Target, a response regulator transcription factor from Actinomycetes (possibly a single domain of it): ATPAGNRARELARLAGQRSPGSTTGGQVELTAREREVARLAAQGLRTRDIAGRLRVSPRTVDTHLAHIYGKLGVSSRVELVRLLSVAP

Starting nanobody: QVQLQESGGGLVQPGGSLRLSCAASGSIANVLRVGWYRQAPGKQREPVAISVLNILENYAEPVKGRFTISRDNAQNKVYLQMNSLKPEDTAVYYCWLQASPTAPPSWGQGTQVTVSS

The site on the target spans a loop around Gln27 to Glu29, a helix bearing Arg35 and Arg39, and a largely nonpolar surface formed by Leu72, Leu83, Leu84 and the tail from Val86 to Pro88. The starting binder meets it with all three CDR loops and with framework residues Tyr37 and Pro47. Residues are numbered sequentially along each chain, not by an antibody scheme. Every structure and outcome here is computed, and nothing has been measured.

The first round puts alanine in place of the binder's Asn54, a CDR2 residue that only grazes the target's Arg35. As the prediction has it, this is a non-event for binding, and the starting design remains the running best. Ala54 has no lasting contact, and the binder's Asn58 loses its hydrogen bond to the backbone of the target's Leu84. Neither loss seems to matter much.

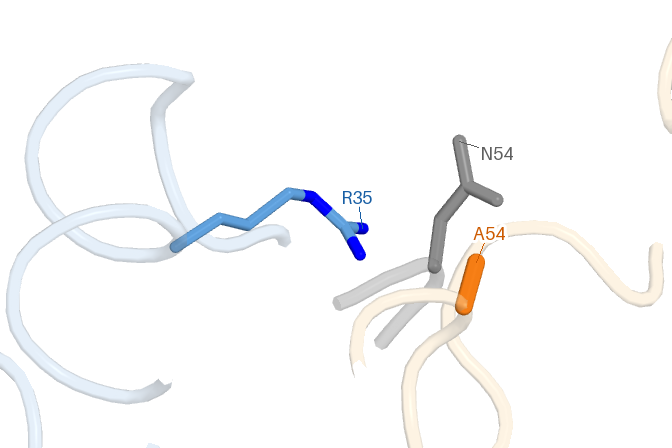
Alanine in place of Asn54 near the target's Arg35, with the old side chain gray, the new one orange and target residues blue. Each close-up shows one of several predicted models, with close polar atoms joined by dashes; the text counts only contacts that most of the models share.

Next comes glutamate in place of Ser27 in CDR1, whose backbone hydrogen-bonds to the target's Gln27. Carrying it, the binder is predicted to bind like the running best, and it is not kept. The bond survives, as suits a contact made through the main chain, and the binder's Arg33 adds one to the backbone of the target's Val86 without evident benefit.

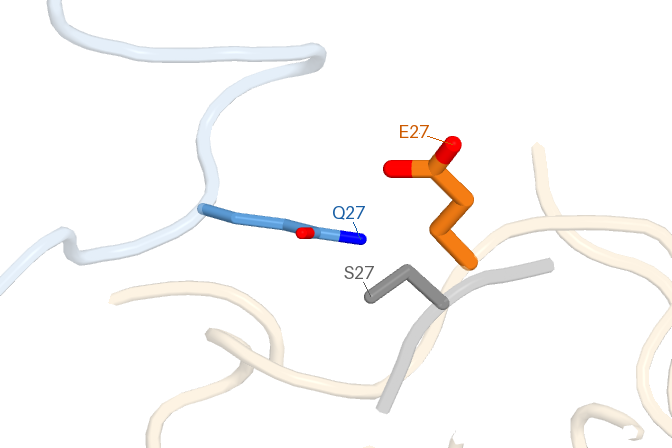
Glutamate in place of Ser27, with the target's Gln27.

In CDR3, tyrosine goes in place of Ala99, which brushes the target's Gly26, Gln27 and Val28. The variant's modeled hold on the target is essentially unchanged, so the running best stands. The ring only skims the target's Gly25, apparently finding no pocket to fill, and the binder's Val31 loses contact with the target's Gln27.

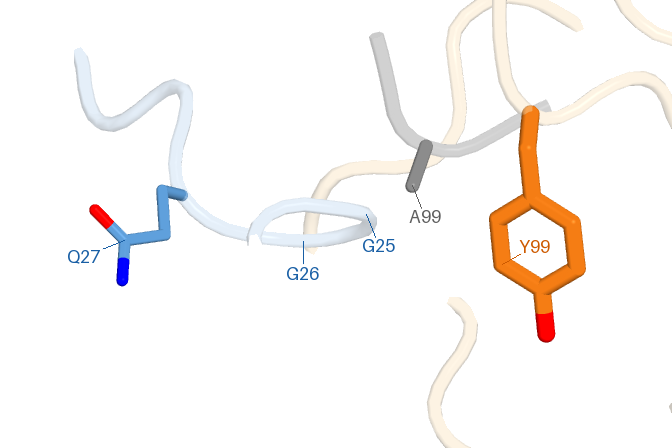
Tyrosine in place of Ala99, with the target's Gly25, Gly26 and Gln27.

Also in CDR3, glycine is tried in place of Ala103, which has no consistent contact with the target. Predicted affinity is about the same, and alanine stays. The pose shifts and the binder's Ile50 comes against the target's Val86, but Gly103 remains out of contact, so the missing methyl group probably contributed little.

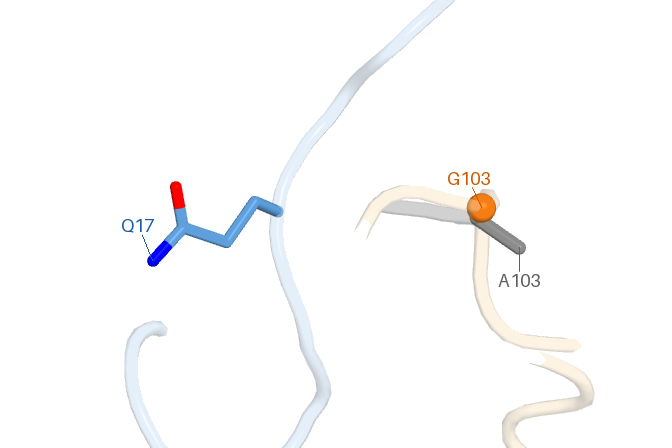
Glycine in place of Ala103, with the old binder laid onto the new pose and the target's Gln17 drawn.

The next round puts aspartate in place of Asn54, at the edge of the target's Arg35. When this is modeled, the complex is stabilized, and the variant becomes the running best. Asp54 still makes only glancing contact, so the contacts alone do not explain the gain. Attraction between its negative charge and the arginine is a plausible cause, and would fit the lack of effect from uncharged alanine.

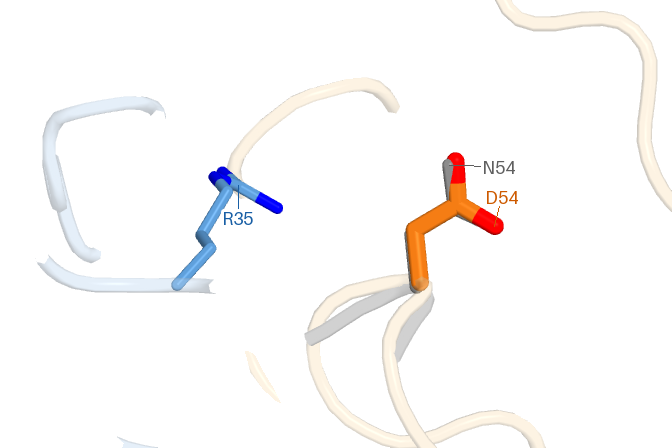
Aspartate in place of Asn54, with the target's Arg35.

With Asp54 carried forward, aspartate goes in place of Val31, a CDR1 residue resting against the target's Gln27. By the prediction, this is a loss for binding, and it is dropped. Asp31 does hydrogen-bond to that glutamine, but the bond may not repay the cost of taking a charged group partly out of water.

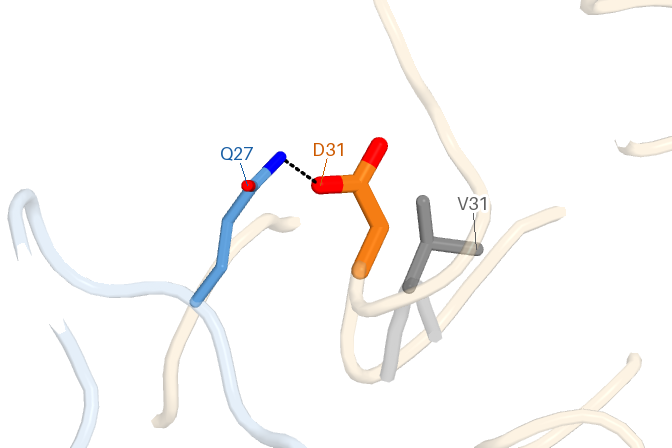
Aspartate in place of Val31, with the target's Gln27.

Serine is then tried in place of Ala29 in CDR1, whose backbone hydrogen-bonds to the target's Arg35. With serine, the binder is expected to bind about as well as the running best, which stays as it is. The backbone bond persists, and the added hydroxyl finds no partner on the target.

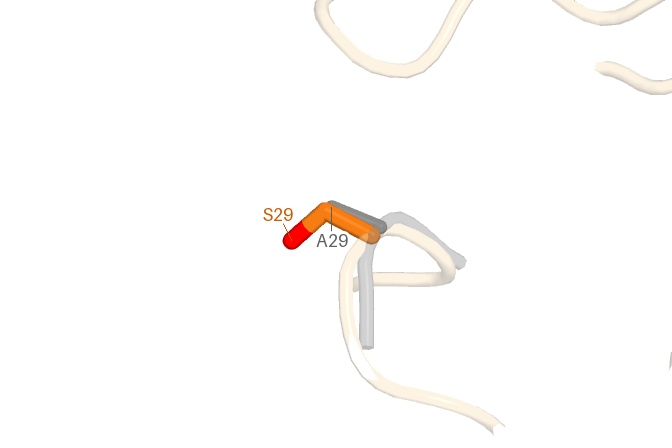
Serine in place of Ala29, with no target residue near enough to be drawn.

In CDR2, proline goes in place of Asn58, which hydrogen-bonds to the backbone of the target's Leu84 and lies against its Val86. The computed hold on the target is much the same, and the replacement is not adopted. Pro58 gives up the bond and only brushes Val86. Either those contacts are worth little in this design, or proline's rigidity makes up for them.

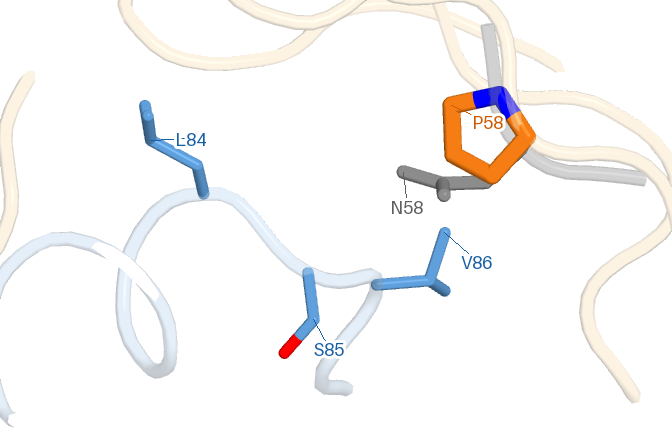
Proline in place of Asn58, with the target's Leu84, Ser85 and Val86.

Next is leucine in place of Val52, a CDR2 residue set against the target's Leu84. Predicted affinity is effectively unaltered, so valine stays. Leu52 reaches both Leu83 and Leu84 of the target, and neighboring nonpolar contacts rearrange, but the backbones of the binder's Ala29 and Leu53 lose their hydrogen bonds to the target's Arg35. The gains and losses appear to cancel.

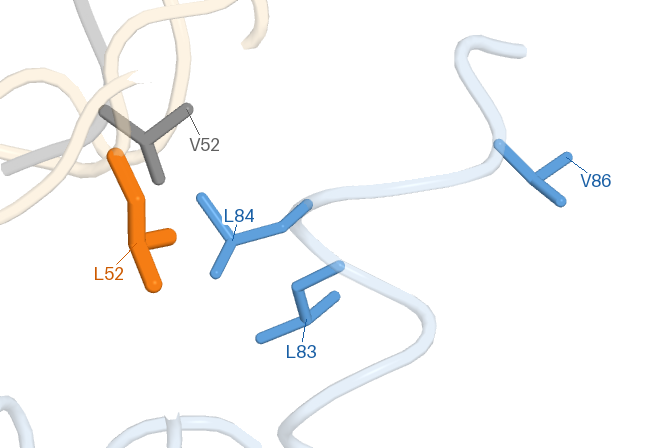
Leucine in place of Val52, with the target's Leu83, Leu84 and Val86.

Another round puts tyrosine in place of Val31, beside the target's Gln27. The modeled complex is destabilized, and the replacement is discarded. Tyr31 lies against the same glutamine, so the contacts give no clear reason. Taken with the aspartate result, this suggests that the position suits a compact nonpolar side chain.

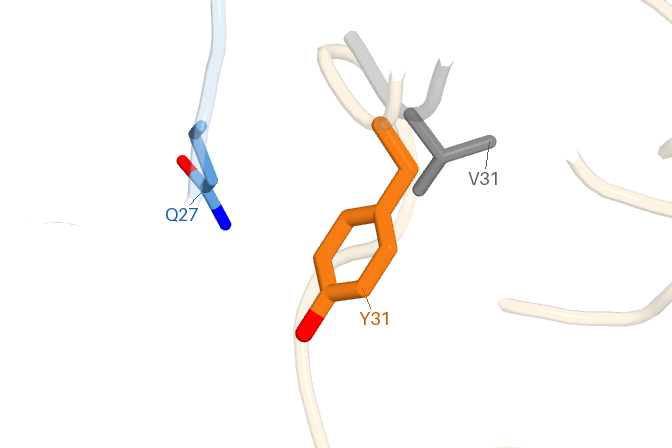
Tyrosine in place of Val31, with the target's Gln27.

Lysine then goes in place of Leu53 in CDR2, which touches the target's Val28 and hydrogen-bonds through its backbone to the target's Arg35. The prediction makes this a gain for binding, and the variant becomes the running best. Lys53 forms a salt bridge with the target's Glu29, and the pose shifts. The binder's Ser27, Ala29 and Asn30 give up contacts with the target's Gln27 and Arg35, while its Arg33 and Tyr37 gain contacts with the target's Leu83, Ser85 and Pro88. The new charge pair, the new seating or both may be responsible.

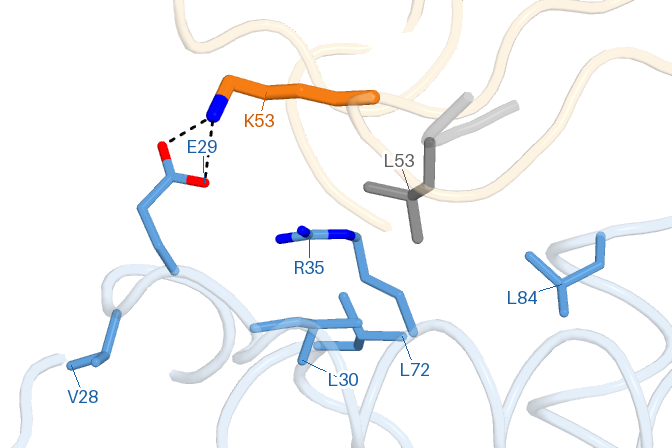
Lysine in place of Leu53, with the target's Val28, Glu29, Leu30, Arg35, Leu72 and Leu84.

On the design carrying Lys53 and Asp54, methionine goes in place of Ile50, a CDR2 residue touching the target's Val86. Carrying methionine, the binder is predicted to bind far better, and it takes over as the running best. Met50 lies along the target's Ser85, Val86 and Ala87. The binder's Arg33 moves a hydrogen bond from the backbone of Ser85 to that of Val86, and its Tyr37 now touches Ala87 and bonds to the backbone of Pro88. A long, flexible, unbranched side chain probably follows the target's tail better than isoleucine can.

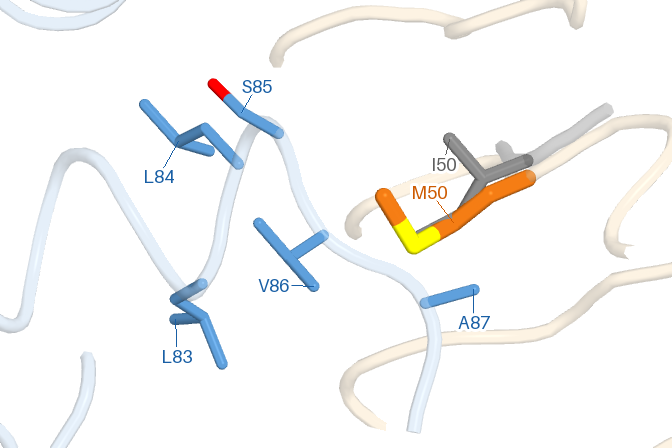
Methionine in place of Ile50, with the target's Leu83, Leu84, Ser85, Val86 and Ala87.

With Met50 retained, tryptophan is tried in place of Arg33 in CDR1, which leans on the target's Leu83 and hydrogen-bonds to the backbones of Leu83 and Val86. The predicted hold on the target is far weaker, and arginine stays. The variant cannot be placed reliably on the target, so its contacts are unknown. Arginine can donate hydrogen bonds to several backbone carbonyls at once, which a bulky indole is unlikely to reproduce.

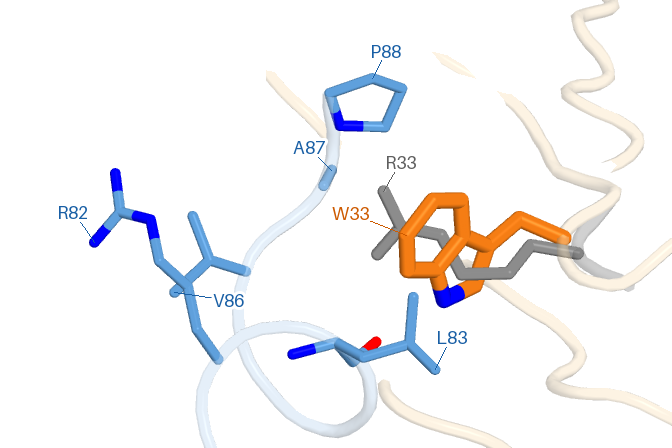
Tryptophan in place of Arg33, with the variant laid onto the earlier design's pose and the target's Arg82, Leu83, Val86, Ala87 and Pro88 drawn.

Glycine next goes in place of Asn58, the CDR2 residue bonded to the backbone of the target's Leu84. Predicted affinity is severely compromised, and the replacement is rejected. Gly58 merely grazes the target's Val86, and several contacts that arrived with Met50 revert, including the hydrogen bonds from Arg33 and Tyr37 to the target's Val86 and Pro88. Proline gave up the Leu84 bond without penalty, though in an earlier design, so glycine's flexibility may matter more than the missing bond.

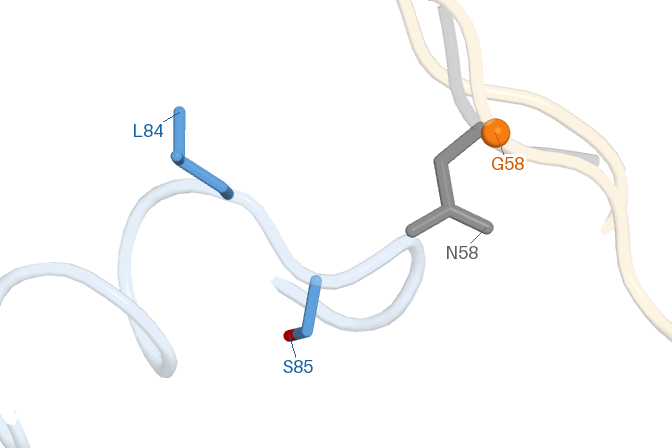
Glycine in place of Asn58, with the target's Leu84 and Ser85.

The following round puts aspartate in place of Val52, which sits against the target's Leu84. In the model the complex is greatly destabilized, and valine is kept. No trustworthy pose emerges. Since leucine was tolerated here, the likely trouble is a charge pressed against a nonpolar surface that offers it no partner.

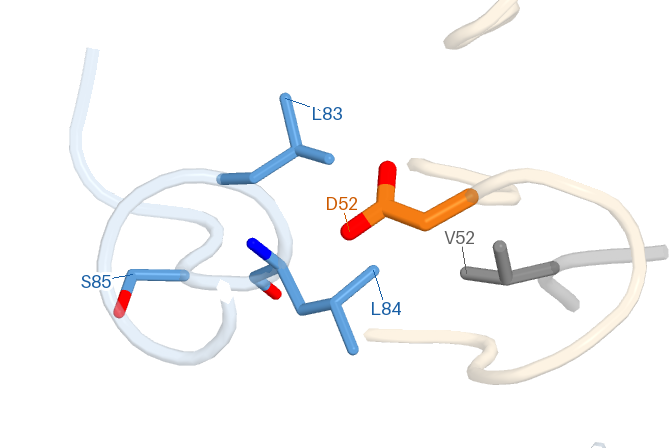
Aspartate in place of Val52, with the target's Leu83, Leu84 and Ser85.

Glutamate is then tried in place of Ile55 in CDR2. In the running best, this isoleucine nestles among the target's Leu30, Ala38, Leu72 and Leu84, and its backbone hydrogen-bonds to the target's Arg39. As computed, the replacement is a large loss for binding, and it is not kept. The pose shifts, leaving Glu55 against the target's Glu29 and Leu30 and bonded to the Leu30 backbone, while the binder's Arg33 and Tyr37 change partners along the tail. The carboxylate seems unable to settle in the hydrophobic pocket that isoleucine filled.

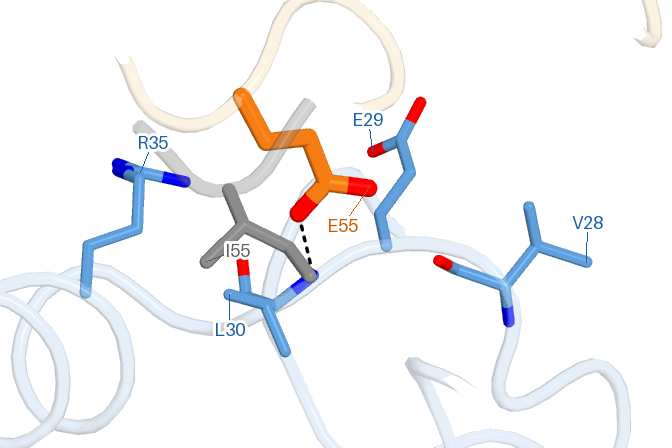
Glutamate in place of Ile55, with the old binder laid onto the new pose and the target's Val28, Glu29, Leu30 and Arg35 drawn.

In CDR3, aspartate goes in place of Thr102, which makes no lasting contact with the target. With it, the binder is predicted to bind far worse than the running best, so threonine stays. Asp102 is also out of contact, yet the pose shifts. The binder's Met50 leaves the target's Val86 and Ala87 for Leu84, and its Tyr37 loses the bond to the target's Pro88. The contacts do not show why, though an effect on the shape of CDR3 is possible.

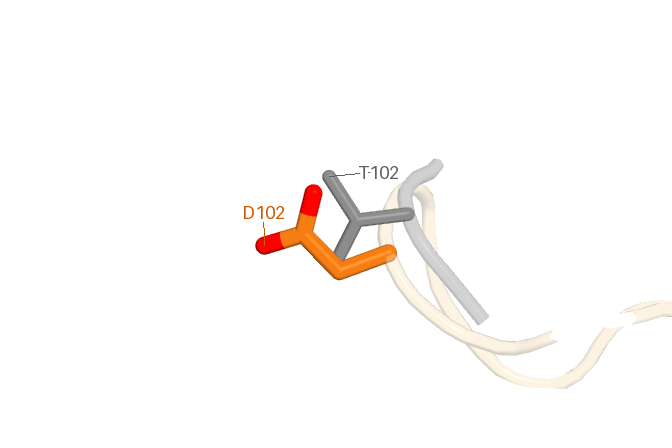
Aspartate in place of Thr102, with the old binder laid onto the new pose and no target residue near enough to be drawn.

The best design overall carries Met50, Lys53 and Asp54, all in CDR2. It is predicted to bind far better than the starting nanobody, and its interface is modeled with confidence.

Final nanobody: QVQLQESGGGLVQPGGSLRLSCAASGSIANVLRVGWYRQAPGKQREPVAMSVKDILENYAEPVKGRFTISRDNAQNKVYLQMNSLKPEDTAVYYCWLQASPTAPPSWGQGTQVTVSS

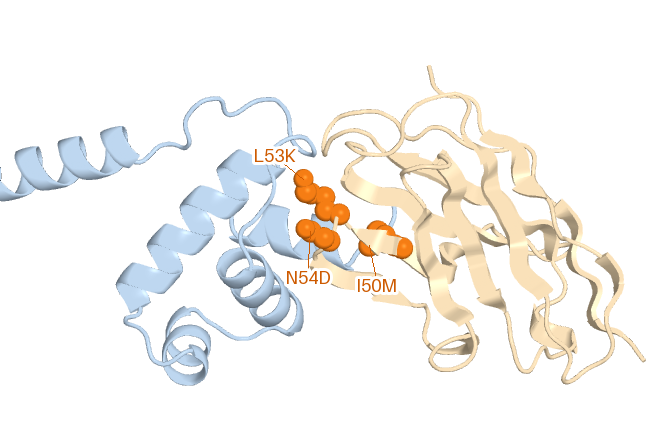
The whole final complex, with the target pale blue, the binder pale orange and the side chains that differ from the start as orange spheres.

Against this target, the predictions favor a nonpolar core with a firm grip on the tail. The binder's Ile55 fills the pocket between the target's Leu30, Ala38, Leu72 and Leu84, an aliphatic residue at 52 covers Leu84, and a flexible methionine at 50 follows Ser85 to Ala87. The binder's Arg33 and Tyr37 supply hydrogen bonds to the target's backbone at Leu83, Val86 and Pro88. Its Leu32, Leu56, Trp96, Pro101 and Pro105 add nonpolar contact, though none was varied.

Charge is favored beside that core, with lysine at binder position 53 and aspartate at 54. In the final model, Asp54 forms a salt bridge with the target's Arg35 despite lying near its Glu29. Lys53 now bonds to the backbone of the target's Gly26 and touches its Leu72, so the earlier salt bridge may not be the source of its value.

The predictions argue against acidic residues at binder positions 52 and 55, tryptophan at 33, glycine at 58, aspartate or tyrosine at 31, and aspartate at 102, even though that position lies off the interface. The replacements tried at 27, 29, 99 and 103 make little predicted difference.